# Substitutions in a minibinder against an Actinomycetota acyl dehydratase

The target was an acyl dehydratase from Actinomycetota.

Target sequence: MITSYLGDIAVGDTSVSRQRTITETDIVSFAMFTGDWHPIHTVVPYAEADPRFGRRIAHGALVLSVALGLVEFWPPAMLAFYGFDRLRFVHPTHIGDTLRVETEVLDIRERDDRTGVVTYRFVVCNDKDEQLCVADLLALVAARPGEGGGG

Starting binder: PTMEEVREMLQKLGKKIALYEEGMKEEVRQDLEDFHQAVKEFLAEAKQEYEQKGTPASLQRFQQGQMLMEYYQEMKEHFDQGRPFDYNLFYQ

All structures and binding effects described here were computed, and none was measured.

## L68→R

The binder with L68→R was predicted to bind far less avidly than the starting sequence, which remained the working design. L68, in the binder's third helix, had packed against target P51, and the arginine variant yielded no reliable bound structure. A long, charged side chain probably suited the nonpolar proline ring poorly.

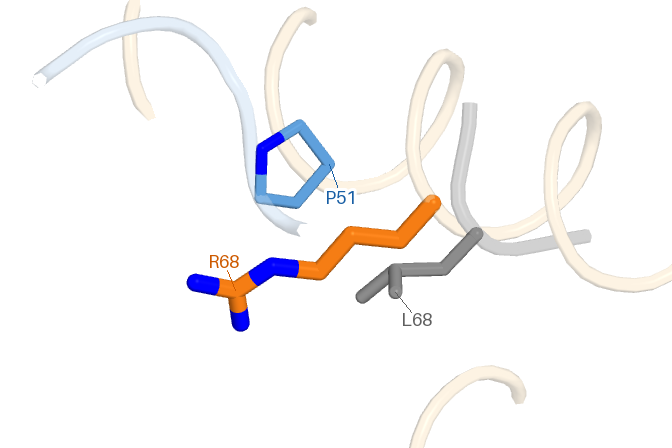
L68→R beside target P51, with the variant laid onto the earlier design's pose, the old side chain gray, the new one orange and the target's residues blue. Dashes in these pictures mark polar contacts in a single prediction; the discussion ignores those that don't recur across predictions.

## L89→F

For L89→F, the computed verdict on binding was neutral. In the binder's C-terminal loop, leucine had only grazed target R52 and F53, whereas phenylalanine rested against R52. The closer contact brought no evident benefit, so leucine stayed.

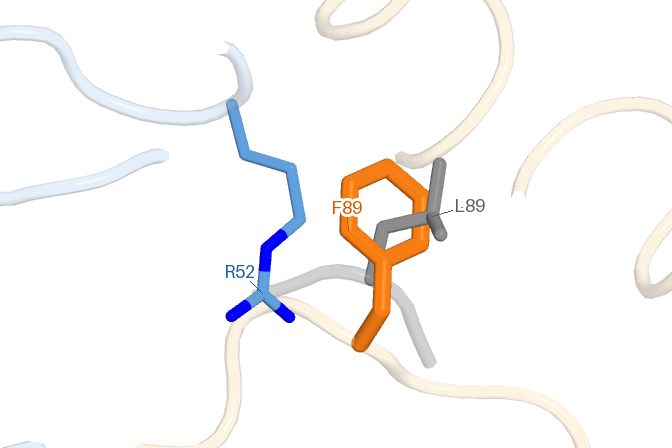
L89→F beside target R52.

## L19→M

In predicted binding, the L19→M variant was essentially unchanged. L19, in the binder's first helix, had lain against target R88, V90 and V134. Methionine kept the valines but lost R88, while binder L89 gained contact with target R52. Another sizeable hydrophobic side chain apparently served equally well, and the substitution was not adopted.

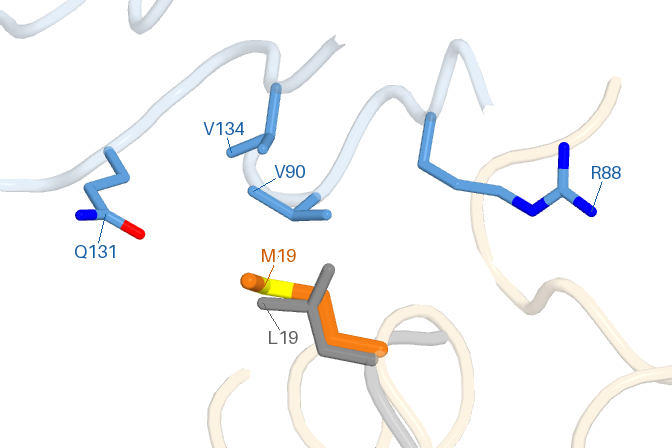
L19→M with target R88, V90, Q131 and V134.

## Q92→H

The Q92→H variant was expected to bind on par with the working design. The binder's terminal glutamine had touched target H41 and I57. Histidine instead met target H38 and I40, hydrogen-bonded to R52 and made a backbone-to-backbone hydrogen bond with G60. Binder A18 also engaged target R88. These new contacts yielded no net gain, and glutamine was retained.

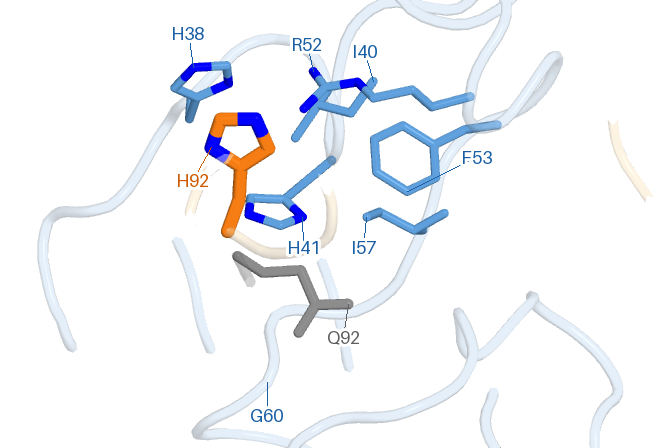
Q92→H among target H38, I40, H41, R52, F53, I57 and G60.

## M3→Q and A18→L

With M3→Q and A18→L, the binder was predicted to bind far less avidly than the working design, and the pair was dropped. In the first helix, M3 had packed on target P51, and A18 had skimmed target R88 and V90. The variant could not be placed reliably on the target. Glutamine may have weakened a nonpolar contact, or leucine may have crowded a close approach, but neither was tested alone.

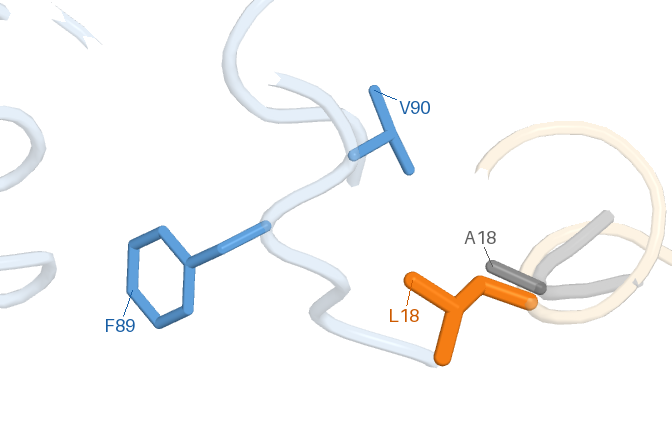
A18→L near target F89 and V90.

## Q92→F

The computed verdict on Q92→F was favorable, and it became the working design. Where glutamine had touched target H41 and I57, phenylalanine nestled among H38, I40, R52, F53 and I57, with a backbone hydrogen bond to G60. Histidine had made that bond without benefit, so the gain more likely came from a larger, nonpolar ring fitting against the target's aromatic and aliphatic side chains.

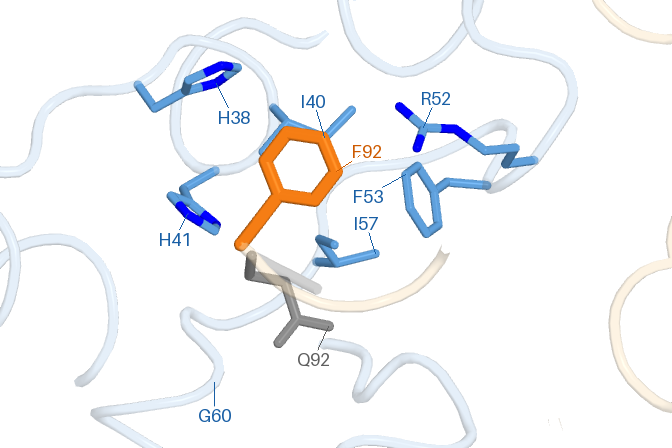
Q92→F among target H38, I40, H41, R52, F53, I57 and G60.

## R7→L

Modelled binding was impaired by R7→L, which was not kept. R7, in the binder's first helix, had hydrogen-bonded to the backbone of target P51 and lain along R52 and F53. Leucine only packed on P51, presumably lacking both the reach and the hydrogen-bond donor. Binder M67 and Y71 picked up target D50, and A18 bonded to target R88, but binder M3, K15 and Q60 lost packing.

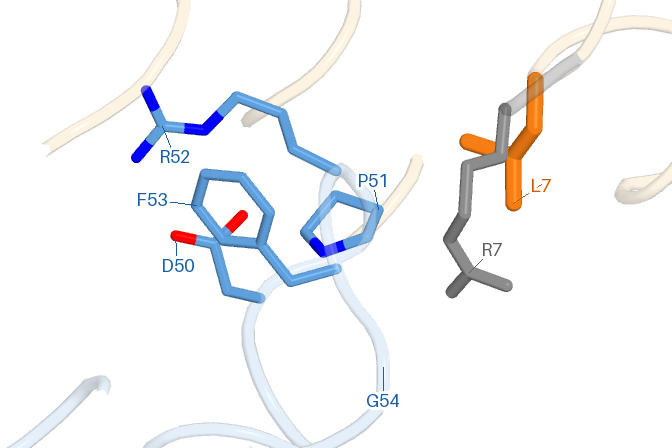
R7→L beside target D50, P51, R52, F53 and G54.

## Y71→T and F85→Q

The variant with Y71→T and F85→Q was expected to bind more strongly, and it replaced the working design. Y71, in the binder's third helix, had packed and hydrogen-bonded with target R52, which threonine scarcely reached. In the binder's loop, F85 had brushed target R88, while glutamine made no lasting contact.

Elsewhere, binder A18 gained a backbone hydrogen bond to target R88 and binder F90 met target F89, while binder K15, L19 and Q60 lost some packing. Removing two bulky rings may have let the binder settle differently, but neither substitution could be credited individually.

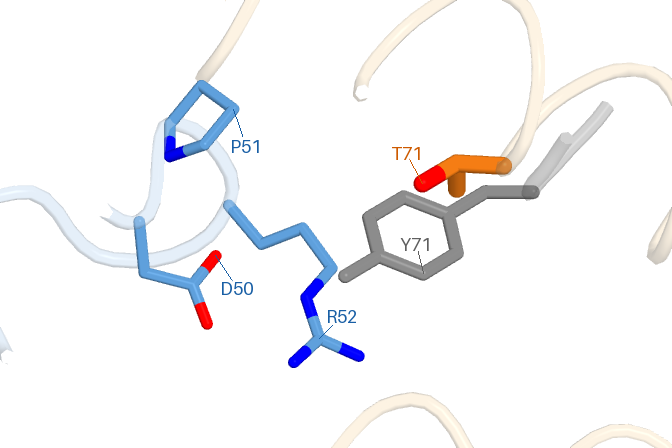
Y71→T near target D50, P51 and R52.

## Q64→I

The binder with Q64→I was predicted to bind far less avidly than the working design, so glutamine stayed. From the third helix, Q64 had hydrogen-bonded to the backbone of target E48 and packed on P51. Isoleucine preserved only the packing, which pointed to the amide's importance. Binder M3 also left target P51, and A18 lost its bond to target R88.

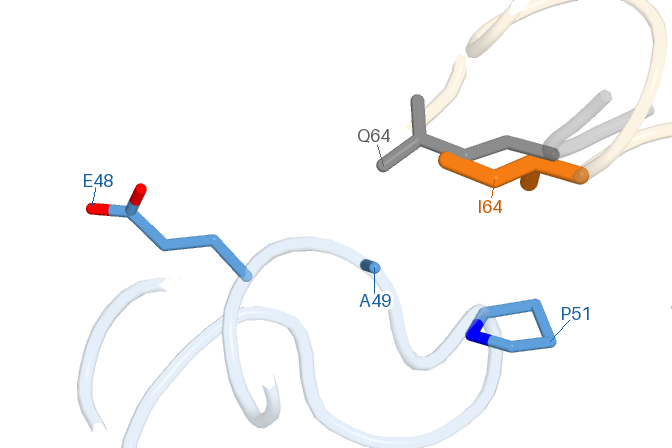
Q64→I beside target E48, A49 and P51.

## K15→E and F92→H

For K15→E with F92→H, the computed verdict was strongly unfavorable, and both were discarded. K15, in the binder's first helix, had packed on target V90 and hydrogen-bonded to Q131. The shorter, oppositely charged glutamate lost that bond and hardly touched V90. Binder A18 and L19 also shifted toward the target's valines, with L19 leaving R88.

Binder H92 packed on target I40, whereas F92 in this comparison only grazed target A58, H59 and G60, leaving some doubt about the ring's placement. Earlier designs had favored phenylalanine over histidine, but either substitution could have contributed.

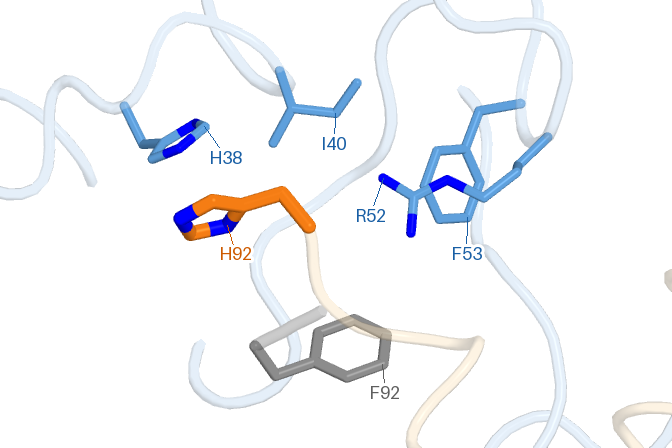
F92→H near target H38, I40, R52 and F53, with the old binder laid onto the new pose.

## E33→A

Predicted binding was about the same with E33→A, and it was not carried forward. Neither residue at this position in the binder's second helix made sustained contact with the target, consistent with the charge mattering little.

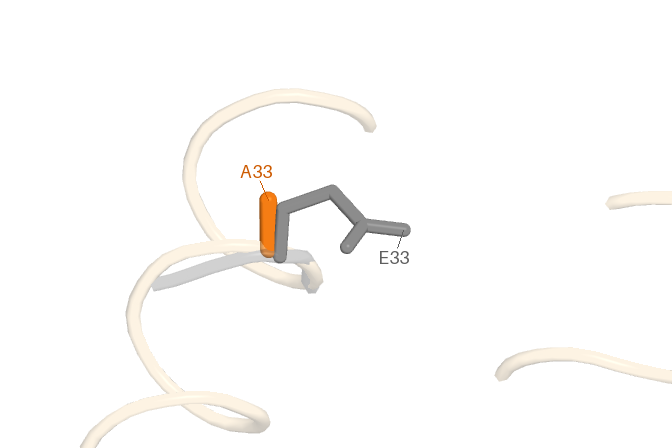
E33→A, with no target residue close enough to be drawn.

## L19→A

The L19→A variant was expected to bind much more weakly than the working design and was set aside. Binder L19 had covered target R88 and V90, but alanine held neither. The hydrogen bonds from binder Q11 to the target R52 backbone and from binder K15 to target Q131 also disappeared. Since methionine had been tolerated, hydrophobic bulk here seemed to help seat the first helix.

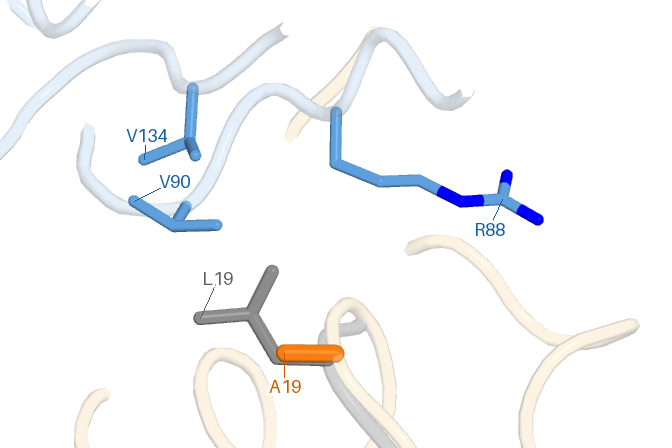
L19→A with target R88, V90 and V134.

## I17→F

With I17→F, the binder was predicted to bind more avidly, and this became the working design. Neither side chain at this first-helix position touched the target consistently, so the contacts did not explain the gain. An effect on the binder's own packing was one possibility.

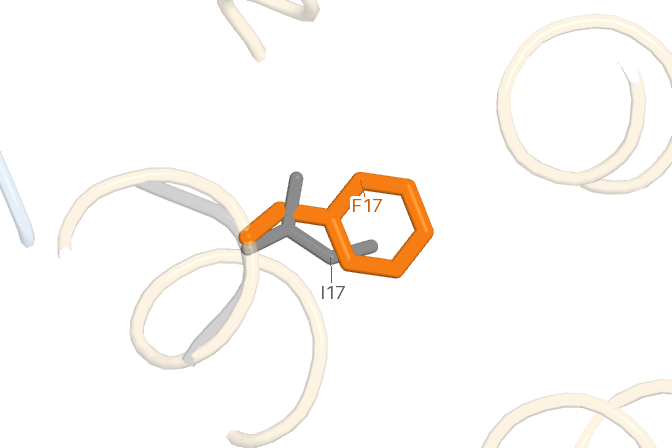
I17→F, with no target residue near enough to be shown.

## R7→V

The computed verdict on R7→V was strongly unfavorable, and arginine was retained. Valine gave up the hydrogen bond to the target P51 backbone and the packing along R52 and F53, merely brushing P51 and R52. Binder Q11 also lost its bond to the target R52 backbone. As with leucine, a shorter nonpolar side chain seemed unable to hold this loop.

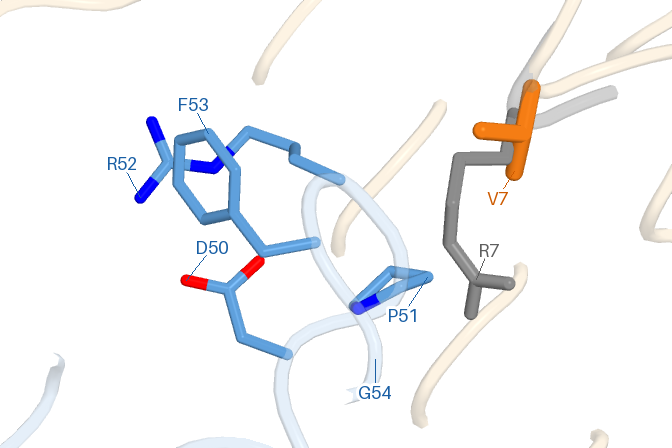
R7→V beside target D50, P51, R52, F53 and G54.

## Q64→F

Modelled binding was weakened by Q64→F, leaving the working design in place. Binder Q64 had hydrogen-bonded to the backbones of target E48 and A49, besides packing on P51. Phenylalanine lay against A49 and P51 but could not make those bonds. The loss was milder than with isoleucine, though both results suggested that packing could not replace the amide.

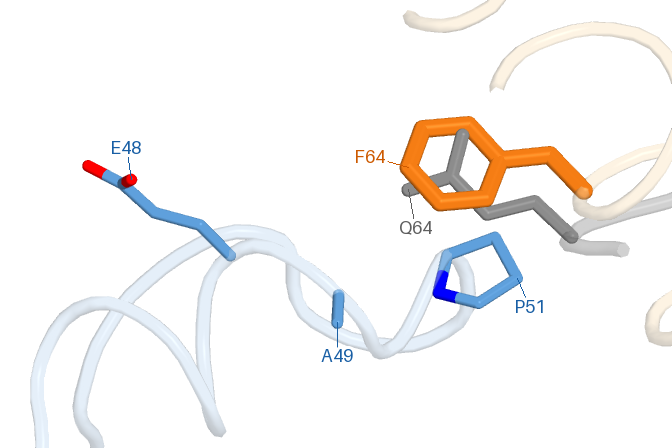
Q64→F beside target E48, A49 and P51.

## S58→T and L89→F

The variant with S58→T and L89→F was expected to bind more weakly than the working design and was not kept. Position 58, in the binder's third helix, had no steady hold on the target with either residue. Binder F89 added target F53 to leucine's R52 contact, but binder F92 lost target I57. The rings may have competed for space, although L89→F alone had been neutral in the starting binder and threonine's role was unresolved.

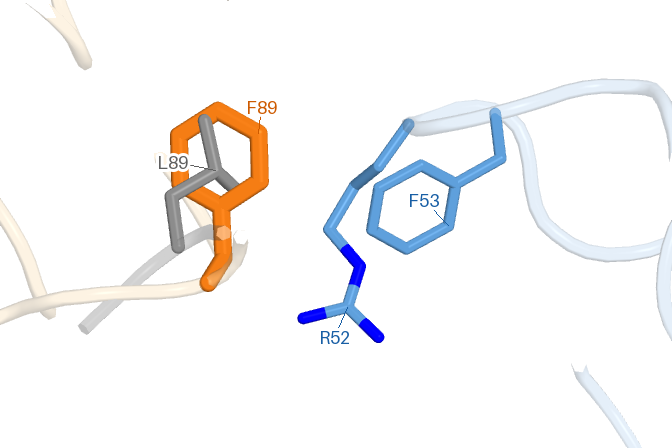
L89→F beside target R52 and F53.

## R7→N and F90→L

The binder with R7→N and F90→L was predicted to bind far less avidly than the working design, and neither was adopted. Asparagine hydrogen-bonded to the backbones of target P51 and R52 but lacked arginine's packing on R52 and F53. In the binder's loop, F90 had spanned target F89, V90, H91 and P92, whereas leucine met target F53 instead. Binder K15 gained packing on target Q131. Lost packing at either substituted position could have explained the decline.

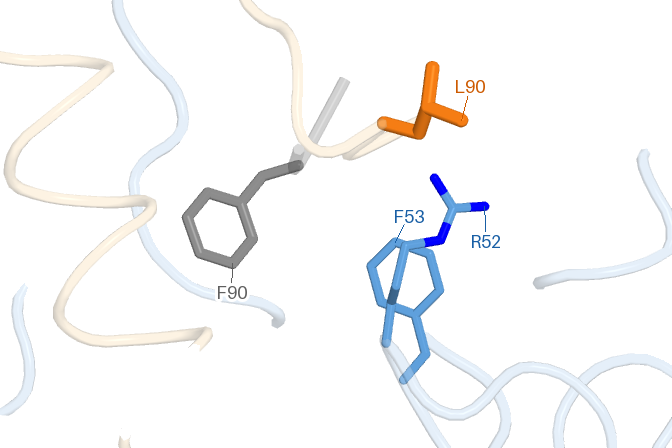
F90→L near target R52 and F53, with the old binder laid onto the new pose.

## The resulting binder

The best design carried I17→F, Y71→T, F85→Q and Q92→F. It was predicted to bind far better than the starting binder, with a confidently modelled interface.

Final binder: PTMEEVREMLQKLGKKFALYEEGMKEEVRQDLEDFHQAVKEFLAEAKQEYEQKGTPASLQRFQQGQMLMETYQEMKEHFDQGRPQDYNLFYF

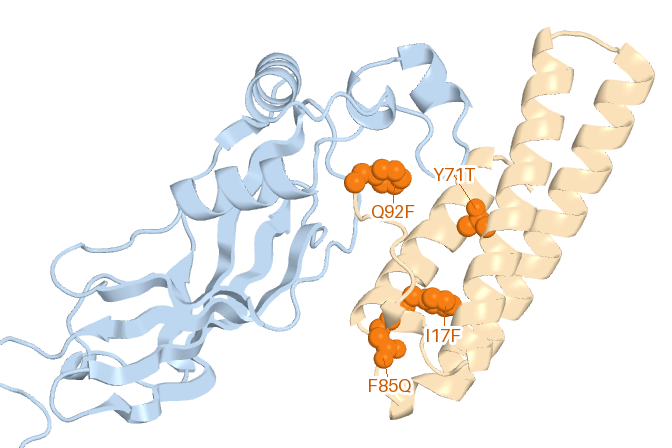
The whole final complex, with the target pale blue, the binder pale orange and side chains that differ from the start as orange spheres.

## What the predictions favored

At the target's E48–F53 loop, the predictions favored backbone hydrogen bonds combined with packing. Binder R7 supplied a long donor side chain and Q64 an amide, while M3, L10, Q11, M67 and L68 completed the contacts around target P51 and R52. Nonpolar replacements at 7 or 64, and arginine at 68, were the changes to avoid.

Along target R88–P92, they favored a sizeable hydrophobic residue at binder position 19, with leucine or methionine preferred to alanine. The binder's K15, small A18 and aromatic F90 also lay here and seemed worth preserving, although each was changed only in a pair.

At binder position 92, they favored phenylalanine over glutamine or histidine against target H38, I40, R52, F53 and I57. Extra bulk at binder position 89 offered nothing evident. They also favored F17 and the T71 and Q85 pair, so positions with little direct contact deserved attention too.